# Fitting a nanobody to an acyl carrier protein

How does a binder cover an oily patch ringed by acids and exposed backbone? It has to bury the hydrophobic side chains while leaving the polar groups with either water or a new partner. That was the problem posed by our target, an acyl carrier protein from Actinomycetota.

The target sequence: MSEEIQQQLRTFIVEEIFGDSGMEVPADMPLLSGFLDSFGLMQLLNFIEDTYDVAIANREVVDENFASLGAVAAFVGRKLAGKE

The starting nanobody: EVQLVESGGGLVRAGGSLRLSCAASLRGITSNNYTVGWFRQDPGKEREFVAAIKWLDGSTSYPDSVKGRFTISKDNARNAVYLQMNNLKPEDTAVYYCAVFTRDPALGRQTAYWGQGTQVTVSS

A model of the two together, with the target as the first chain:
């Protein structure tokens, strides 16, 4: 279920945020509190809102949702489930 | 020009310790707002996150698999990052890479620089 979302997010992070086509992004690599800077975080949020047609509140930008690629994918899955 | 060289790998028995070093030449990086990490990879497997340290404030991050056993640290004077690995297990066997993630002001995006890796082998 969230594997497809995780791959879409991984592709965006590698190609658009890091610009390094050979880079691997492990699912547990820390994003919000680690390797993603504030501008990269903004790019990721915009991508998610535009791609999945969801809204992300500032209070939702926390480690539980954004600490890792896996966490972000699960969060997006939850946002999509709530749209119905 | 950014160059990273890992050292300190080797063969060690389970329960033992190793200290990895990452010597960095960060010429061309103008901000201290970068993150240095250790990653590891077995042949044919995906690369795994091991440890991170933010250069500016020294904050650290670890996955559960190594938390309490591994410690990342830095030496500002030597532009070096270390990974102290204690209570090593056969599962820790891998090639270990250090990496620097920083924002490239010319490109307006983040980029990552990787070392060539150092082998760690843990025998039972």
């Amino acid at each position: 279920m969230s594997e497809e979302i995780q791959q879409q997010l991984r592709t965006f992070i590698v190609e658009e945020i890091f610009g390094d086509s050979g880079m691997e992004v492990p699912a547990d690599m820390p994003l919000l509190s680690g390797f993603l800077d504030s501008f990269g975080l903004m790019q990721l949020l915009n991508f998610i809102e535009d791609t999945y047609d969801v809204a992300i509140a500032n209070r939702e930008v926390v480690d539980e949702n954004f600490a890792s690629l896996g966490a972000v994918a699960a969060f997006v899955g939850r946002k999509l489930a709530g749209k119905e | 020009e950014v160059q990273l060289v890992e050292s300190g790998g080797g063969l060690v028995r389970a329960g033992g310790s190793l200290r990895l070093s990452c010597a960095a030449s960060l010429r061309g990086i103008t901000s201290n707002n970068y993150t240095v990490g250790w990653f590891r990879q077995d042949p044919g497997k995906e690369r795994e996150f091991v440890a991170a340290i933010k250069w500016l404030d020294g904050s650290t991050s670890y996955p559960d698999s190594v938390k309490g056993r591994f410690t990342i640290s830095k030496d500002n004077a030597r532009n070096a990052v270390y990974l102290q690995m204690n209570n090593l297990k056969p599962e820790d066997t891998a090639v270990y890479y250090c990496a620097v993630f920083t924002r490239d002001p010319a490109l307006g995006r983040q980029t990552a620089y990787w070392g060539q890796g150092t082998q760690v082998t843990v025998s039972s």

Numbering runs sequentially along each chain, with no antibody scheme. Every structure and outcome here was computed, and none was tested experimentally. Each variant was built on, and compared with, the best design so far, which I'll call the reference.

## T35→Y

We began with T35→Y in CDR1, and the prediction was a large impairment. Threonine had rested against target G34 and F35 and hydrogen-bonded to the G34 backbone. The variant could not be placed reliably, perhaps because a tyrosine ring needed too much room.

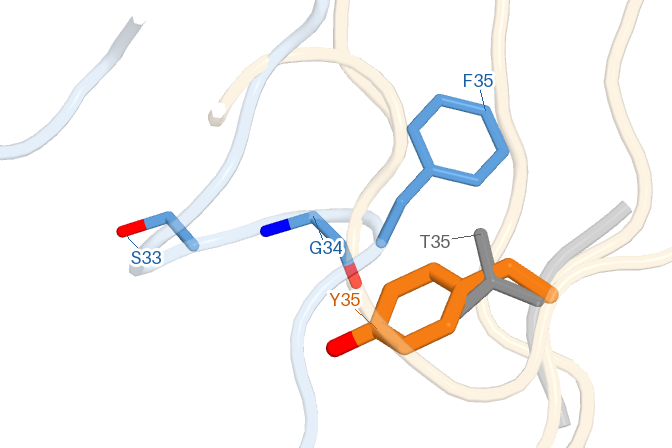
T35→Y overlaid on the earlier pose, with the old side chain gray, the new one orange, and target S33, G34 and F35 blue. Dashes in these pictures mark polar contacts in a single prediction; the text follows the consensus of the predictions, so the two can differ.

## F101→Y + R103→H

Where F101→Y + R103→H was made in CDR3, predicted affinity slipped. Binder F101 had nestled among target F18, M23, M29 and F35, while R103 had formed a salt bridge with target D37. No dependable pose emerged, and I couldn't divide the blame between the changes.

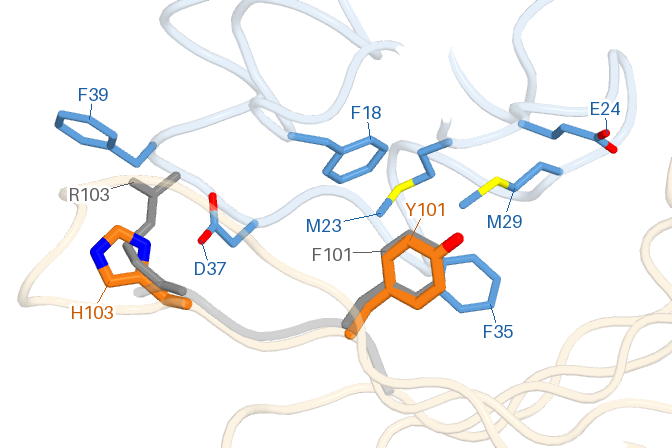
F101→Y + R103→H among target F18, M23, M29, F35, D37 and F39.

## K54→R + Q110→R

As for K54→R + Q110→R, the modelled binder ended up binding far worse, with no settled pose. K54 in CDR2 had touched target S33 and G34, and Q110 in CDR3 had hydrogen-bonded to the backbone of target F35 and D37. A longer, charged arginine may have fitted that backbone poorly, though either change could have mattered.

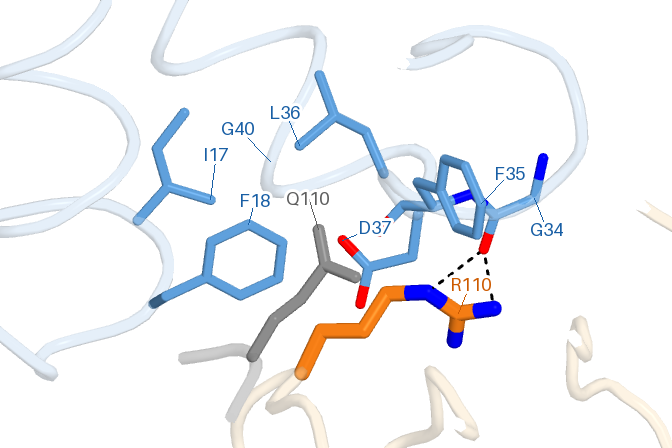
Q110→R beside target I17, F18, F35, L36 and D37.

## T111→A

With T111→A in CDR3, the binder was expected to hold the target much as before. Both side chains only grazed target F18, and although contacts shifted elsewhere, threonine apparently contributed little. The starting design remained the reference.

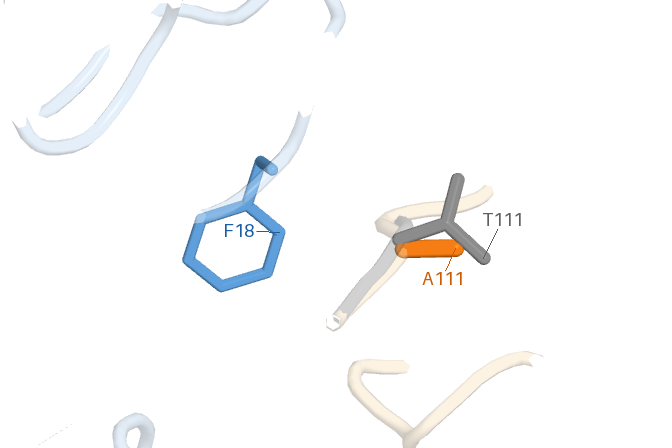
T111→A near target F18.

## Q110→N

The computed effect of Q110→N on binding was detrimental, and the pose became uncertain. Besides its hydrogen bonds, glutamine had lain against target F18, L36 and D37. Asparagine offered the same amide on an arm one carbon shorter, which suggested that reach mattered.

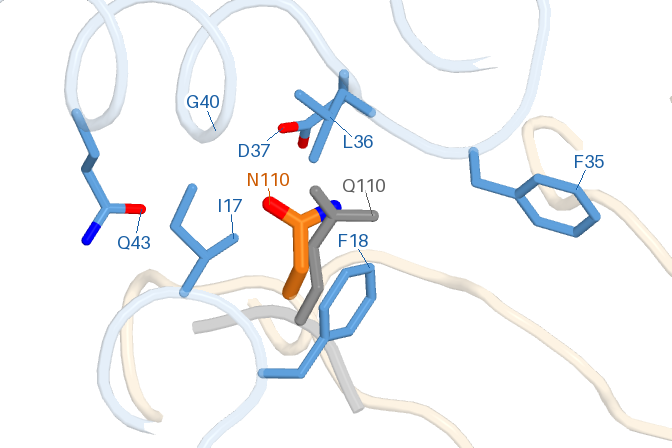
Q110→N beside target I17, F18, F35, L36 and D37.

## R103→N

The R103→N variant, modelled with the target, was seemingly a weaker binder. Arginine had paired with target D37 and leaned on target F39. A short, neutral asparagine could not supply that salt bridge, a plausible cause, although there was no trustworthy pose to inspect.

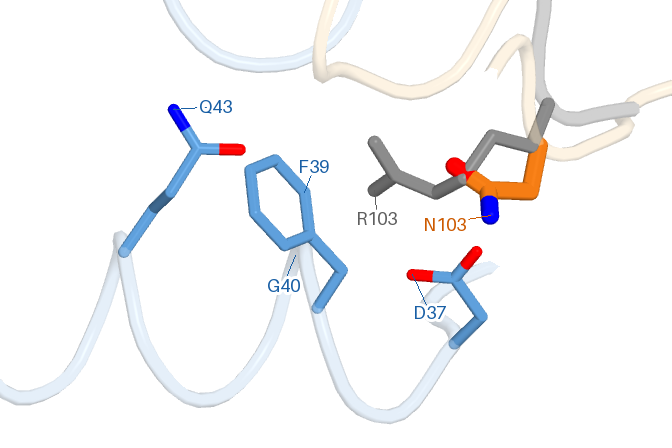
R103→N near target D37, F39, G40 and Q43.

## S61→V

S61→V in CDR2 brought a predicted impairment. Serine had merely brushed target P30, and the variant's placement was unresolved, so the contacts didn't explain this loss.

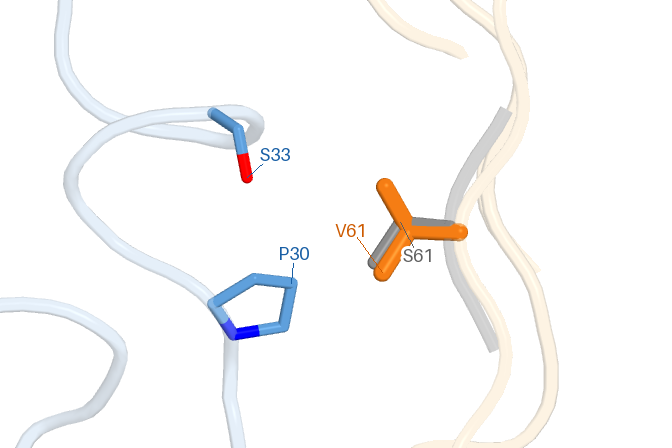
S61→V near target P30 and S33.

## F101→V

Where F101→V was made, predicted affinity climbed, giving us a new reference. Valine kept contact with target F18 and F35 but gave up M23 and M29. Meanwhile binder A112 settled against target M23 and gained a backbone hydrogen bond to target S21. My reading is that removing the ring let CDR3 seat more closely.

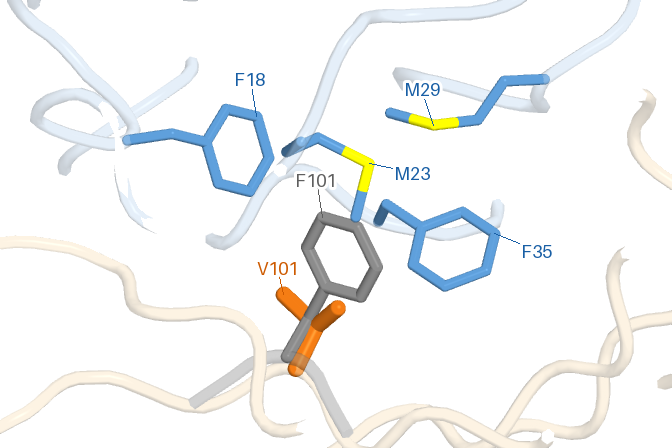
F101→V among target F18, M23, M29 and F35.

## S61→D

As for S61→D, the binder was predicted to bind far worse and had no clear pose. In the new reference, serine sat against target P30. Aspartate may have brought both extra bulk and an unpaired charge up to that nonpolar ring.

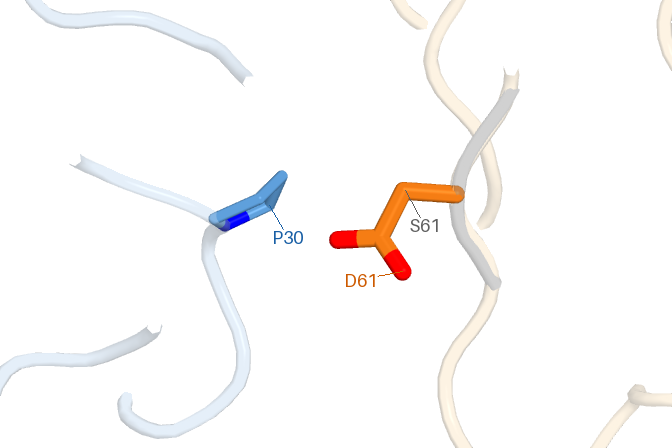
S61→D overlaid on the earlier pose beside target P30.

## T111→H + A112→Y

With T111→H + A112→Y in CDR3, the binder was expected to bind less avidly. Histidine only skimmed target S21, where threonine had packed. Tyrosine reached target F18, M29 and F35, but lost alanine's backbone hydrogen bond to S21 and its contact with M23. The new aromatic contacts apparently did not make up for the pair's costs.

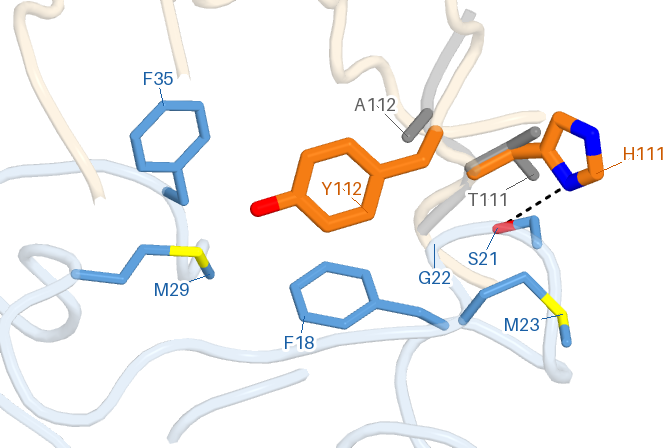
T111→H + A112→Y among target F18, S21, M23, M29 and F35.

## A52→D + V101→K

The modelled effect of A52→D + V101→K was severely detrimental, leaving no credible pose. A52 in CDR2 had touched target F35, and V101 both F18 and F35. Burying a charge means stripping away its water, so either change, or both, probably clashed with this oily patch.

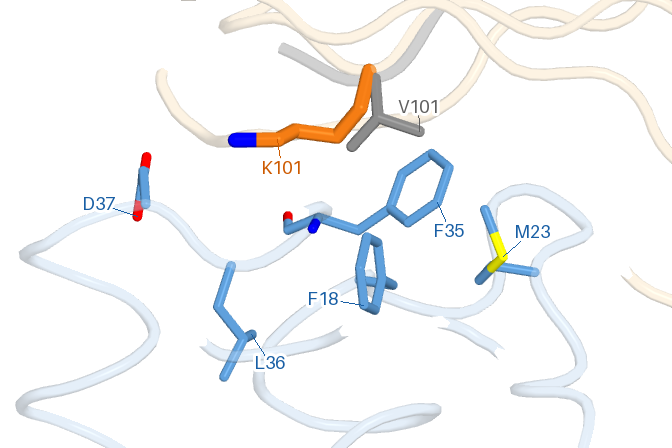
V101→K overlaid on the earlier pose near target F18, M23, F35, L36 and D37.

## K54→P + R109→K

The K54→P + R109→K variant, modelled in complex, was seemingly a stronger binder and became the reference. Binder position 54 stayed at the fringe of target S33 and G34. In CDR3, K109 kept arginine's contact with target G19 and added a hydrogen bond to the E15 backbone. Binder framework residues F39 and W114 also gained contacts, with target M23 and G22 respectively. Neither change was tested alone.

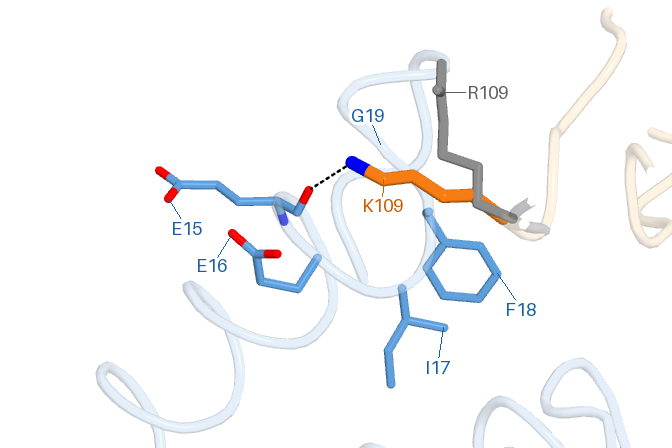
R109→K beside target E15, E16, I17, F18 and G19.

## K109→R + Q110→N

For K109→R + Q110→N, the prediction was a large impairment. Restoring arginine lost the hydrogen bond to target E15. Asparagine held on to the backbones of target I17 and F35 but no longer reached L36 or D37, consistent with its being too short here.

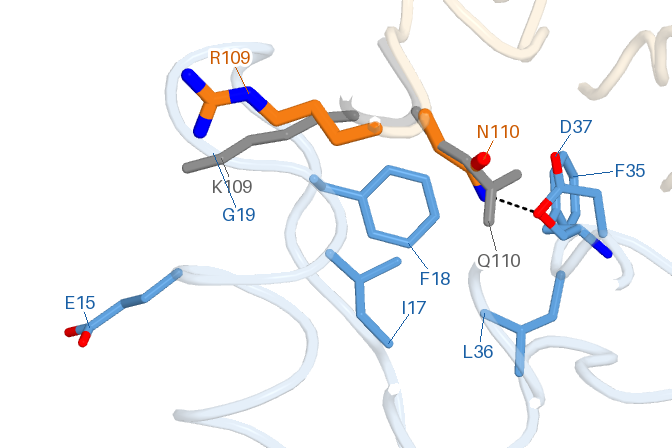
K109→R + Q110→N near target E15, I17, G19, F35, L36 and D37.

## S59→T + A112→S

Where S59→T + A112→S was made, computed affinity fell. Position 59 in CDR2 scarcely met target S33 either way. Binder S112 hydrogen-bonded to target S21 and still touched M23, but framework contacts with target G22 and P26 disappeared. Those losses may have outweighed anything the new hydroxyl offered.

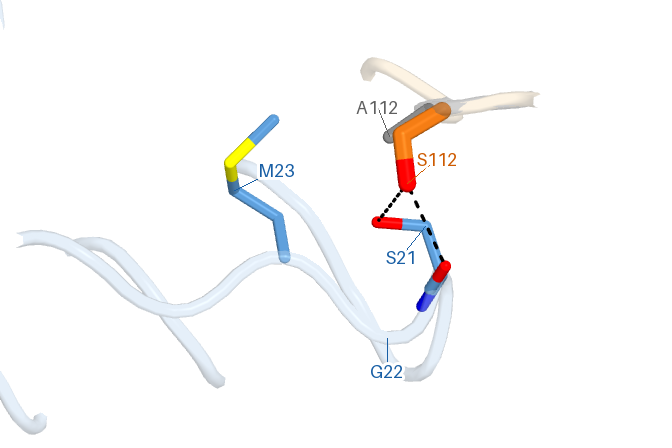
A112→S beside target S21, G22 and M23.

## T35→I + T111→I

As for T35→I + T111→I, the modelled binder ended up binding better, and both changes were carried forward. Binder I35 stayed against target G34 and F35 without threonine's hydrogen bond, while I111 turned a glancing contact with target S21 into a closer one. Added nonpolar surface at either position could have helped.

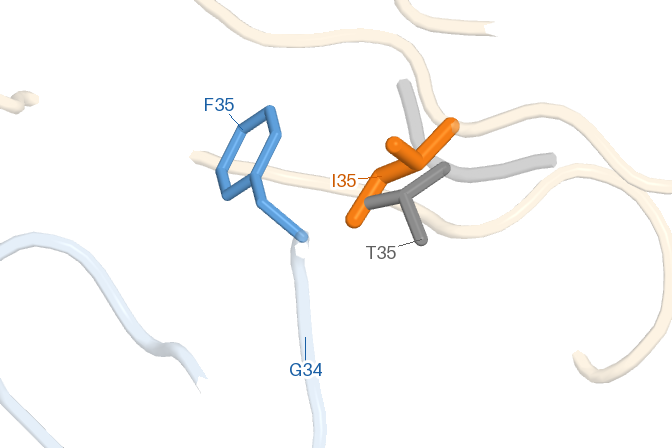
T35→I against target G34 and F35.

## I35→L

With I35→L, the binder was expected to bind far less avidly. Leucine still touched target G34 and F35, binder I111 lost target S21, and binder R47 gained a backbone hydrogen bond to target E24. That hardly explained so large a drop. Threonine and isoleucine both branch at the beta carbon, unlike leucine and tyrosine, so I suspect shape mattered.

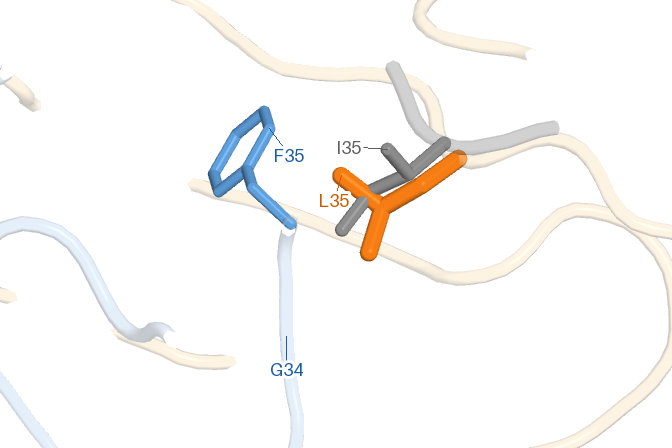
I35→L against target G34 and F35.

## T102→I

The predicted effect of T102→I in CDR3 was favorable, and the change was kept. Neither residue touched the target consistently, so the contacts gave no explanation. Isoleucine may have steadied the loop.

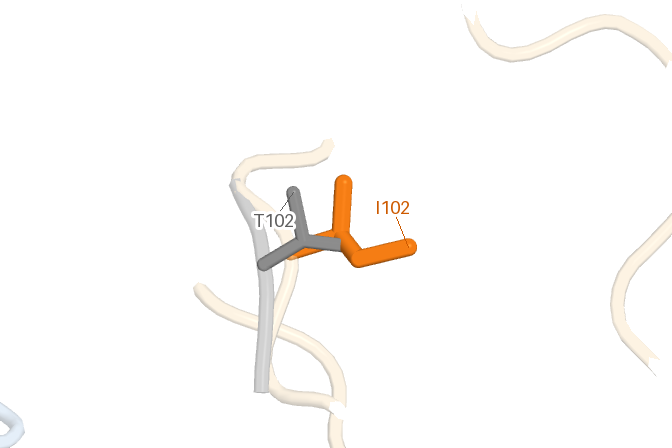
T102→I, with no target residue close enough to draw.

## What the predictions favored

That variant was the best overall, predicted to bind far better than the start, with a confidently modelled interface. It carried T35→I + K54→P + F101→V + T102→I + R109→K + T111→I.

Its sequence: EVQLVESGGGLVRAGGSLRLSCAASLRGITSNNYIVGWFRQDPGKEREFVAAIPWLDGSTSYPDSVKGRFTISKDNARNAVYLQMNNLKPEDTAVYYCAVVIRDPALGKQIAYWGQGTQVTVSS

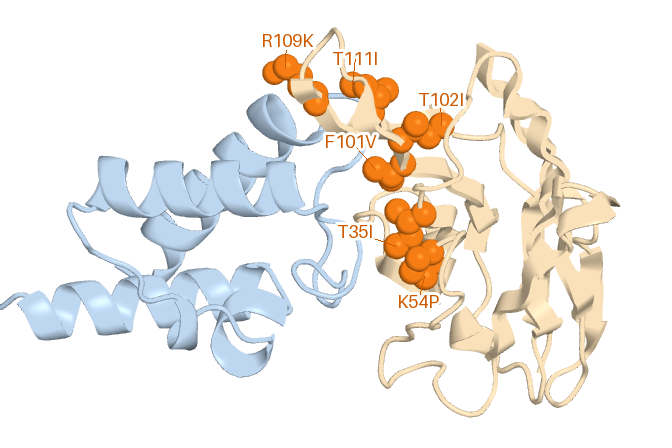
The final complex, with the target pale blue, the binder pale orange, and side chains that differ from the start as orange spheres.

So what did this target want? The predictions favored a closely fitted nonpolar cover for target F35, built from binder I35, F39, F49, A52 and V101, with V101 also meeting target F18. Beta-branched side chains did best at binder positions 35 and 101, and isoleucine helped at 102 without steady contact.

Around that core, they favored well-placed polar partners from the binder: R103 for target D37, the full reach of Q110 for the backbone of target F35 and D37, and K109, which ended up hydrogen-bonded to target E15 and salt-bridged to E16. A small A112 offered its backbone to target S21.

They disfavored tyrosine or leucine at binder position 35, valine or aspartate at 61, and asparagine at 103 or 110. On the weaker evidence of paired changes, they also argued against enlarging A112 or pushing charges into the oily patch from positions 52 and 101.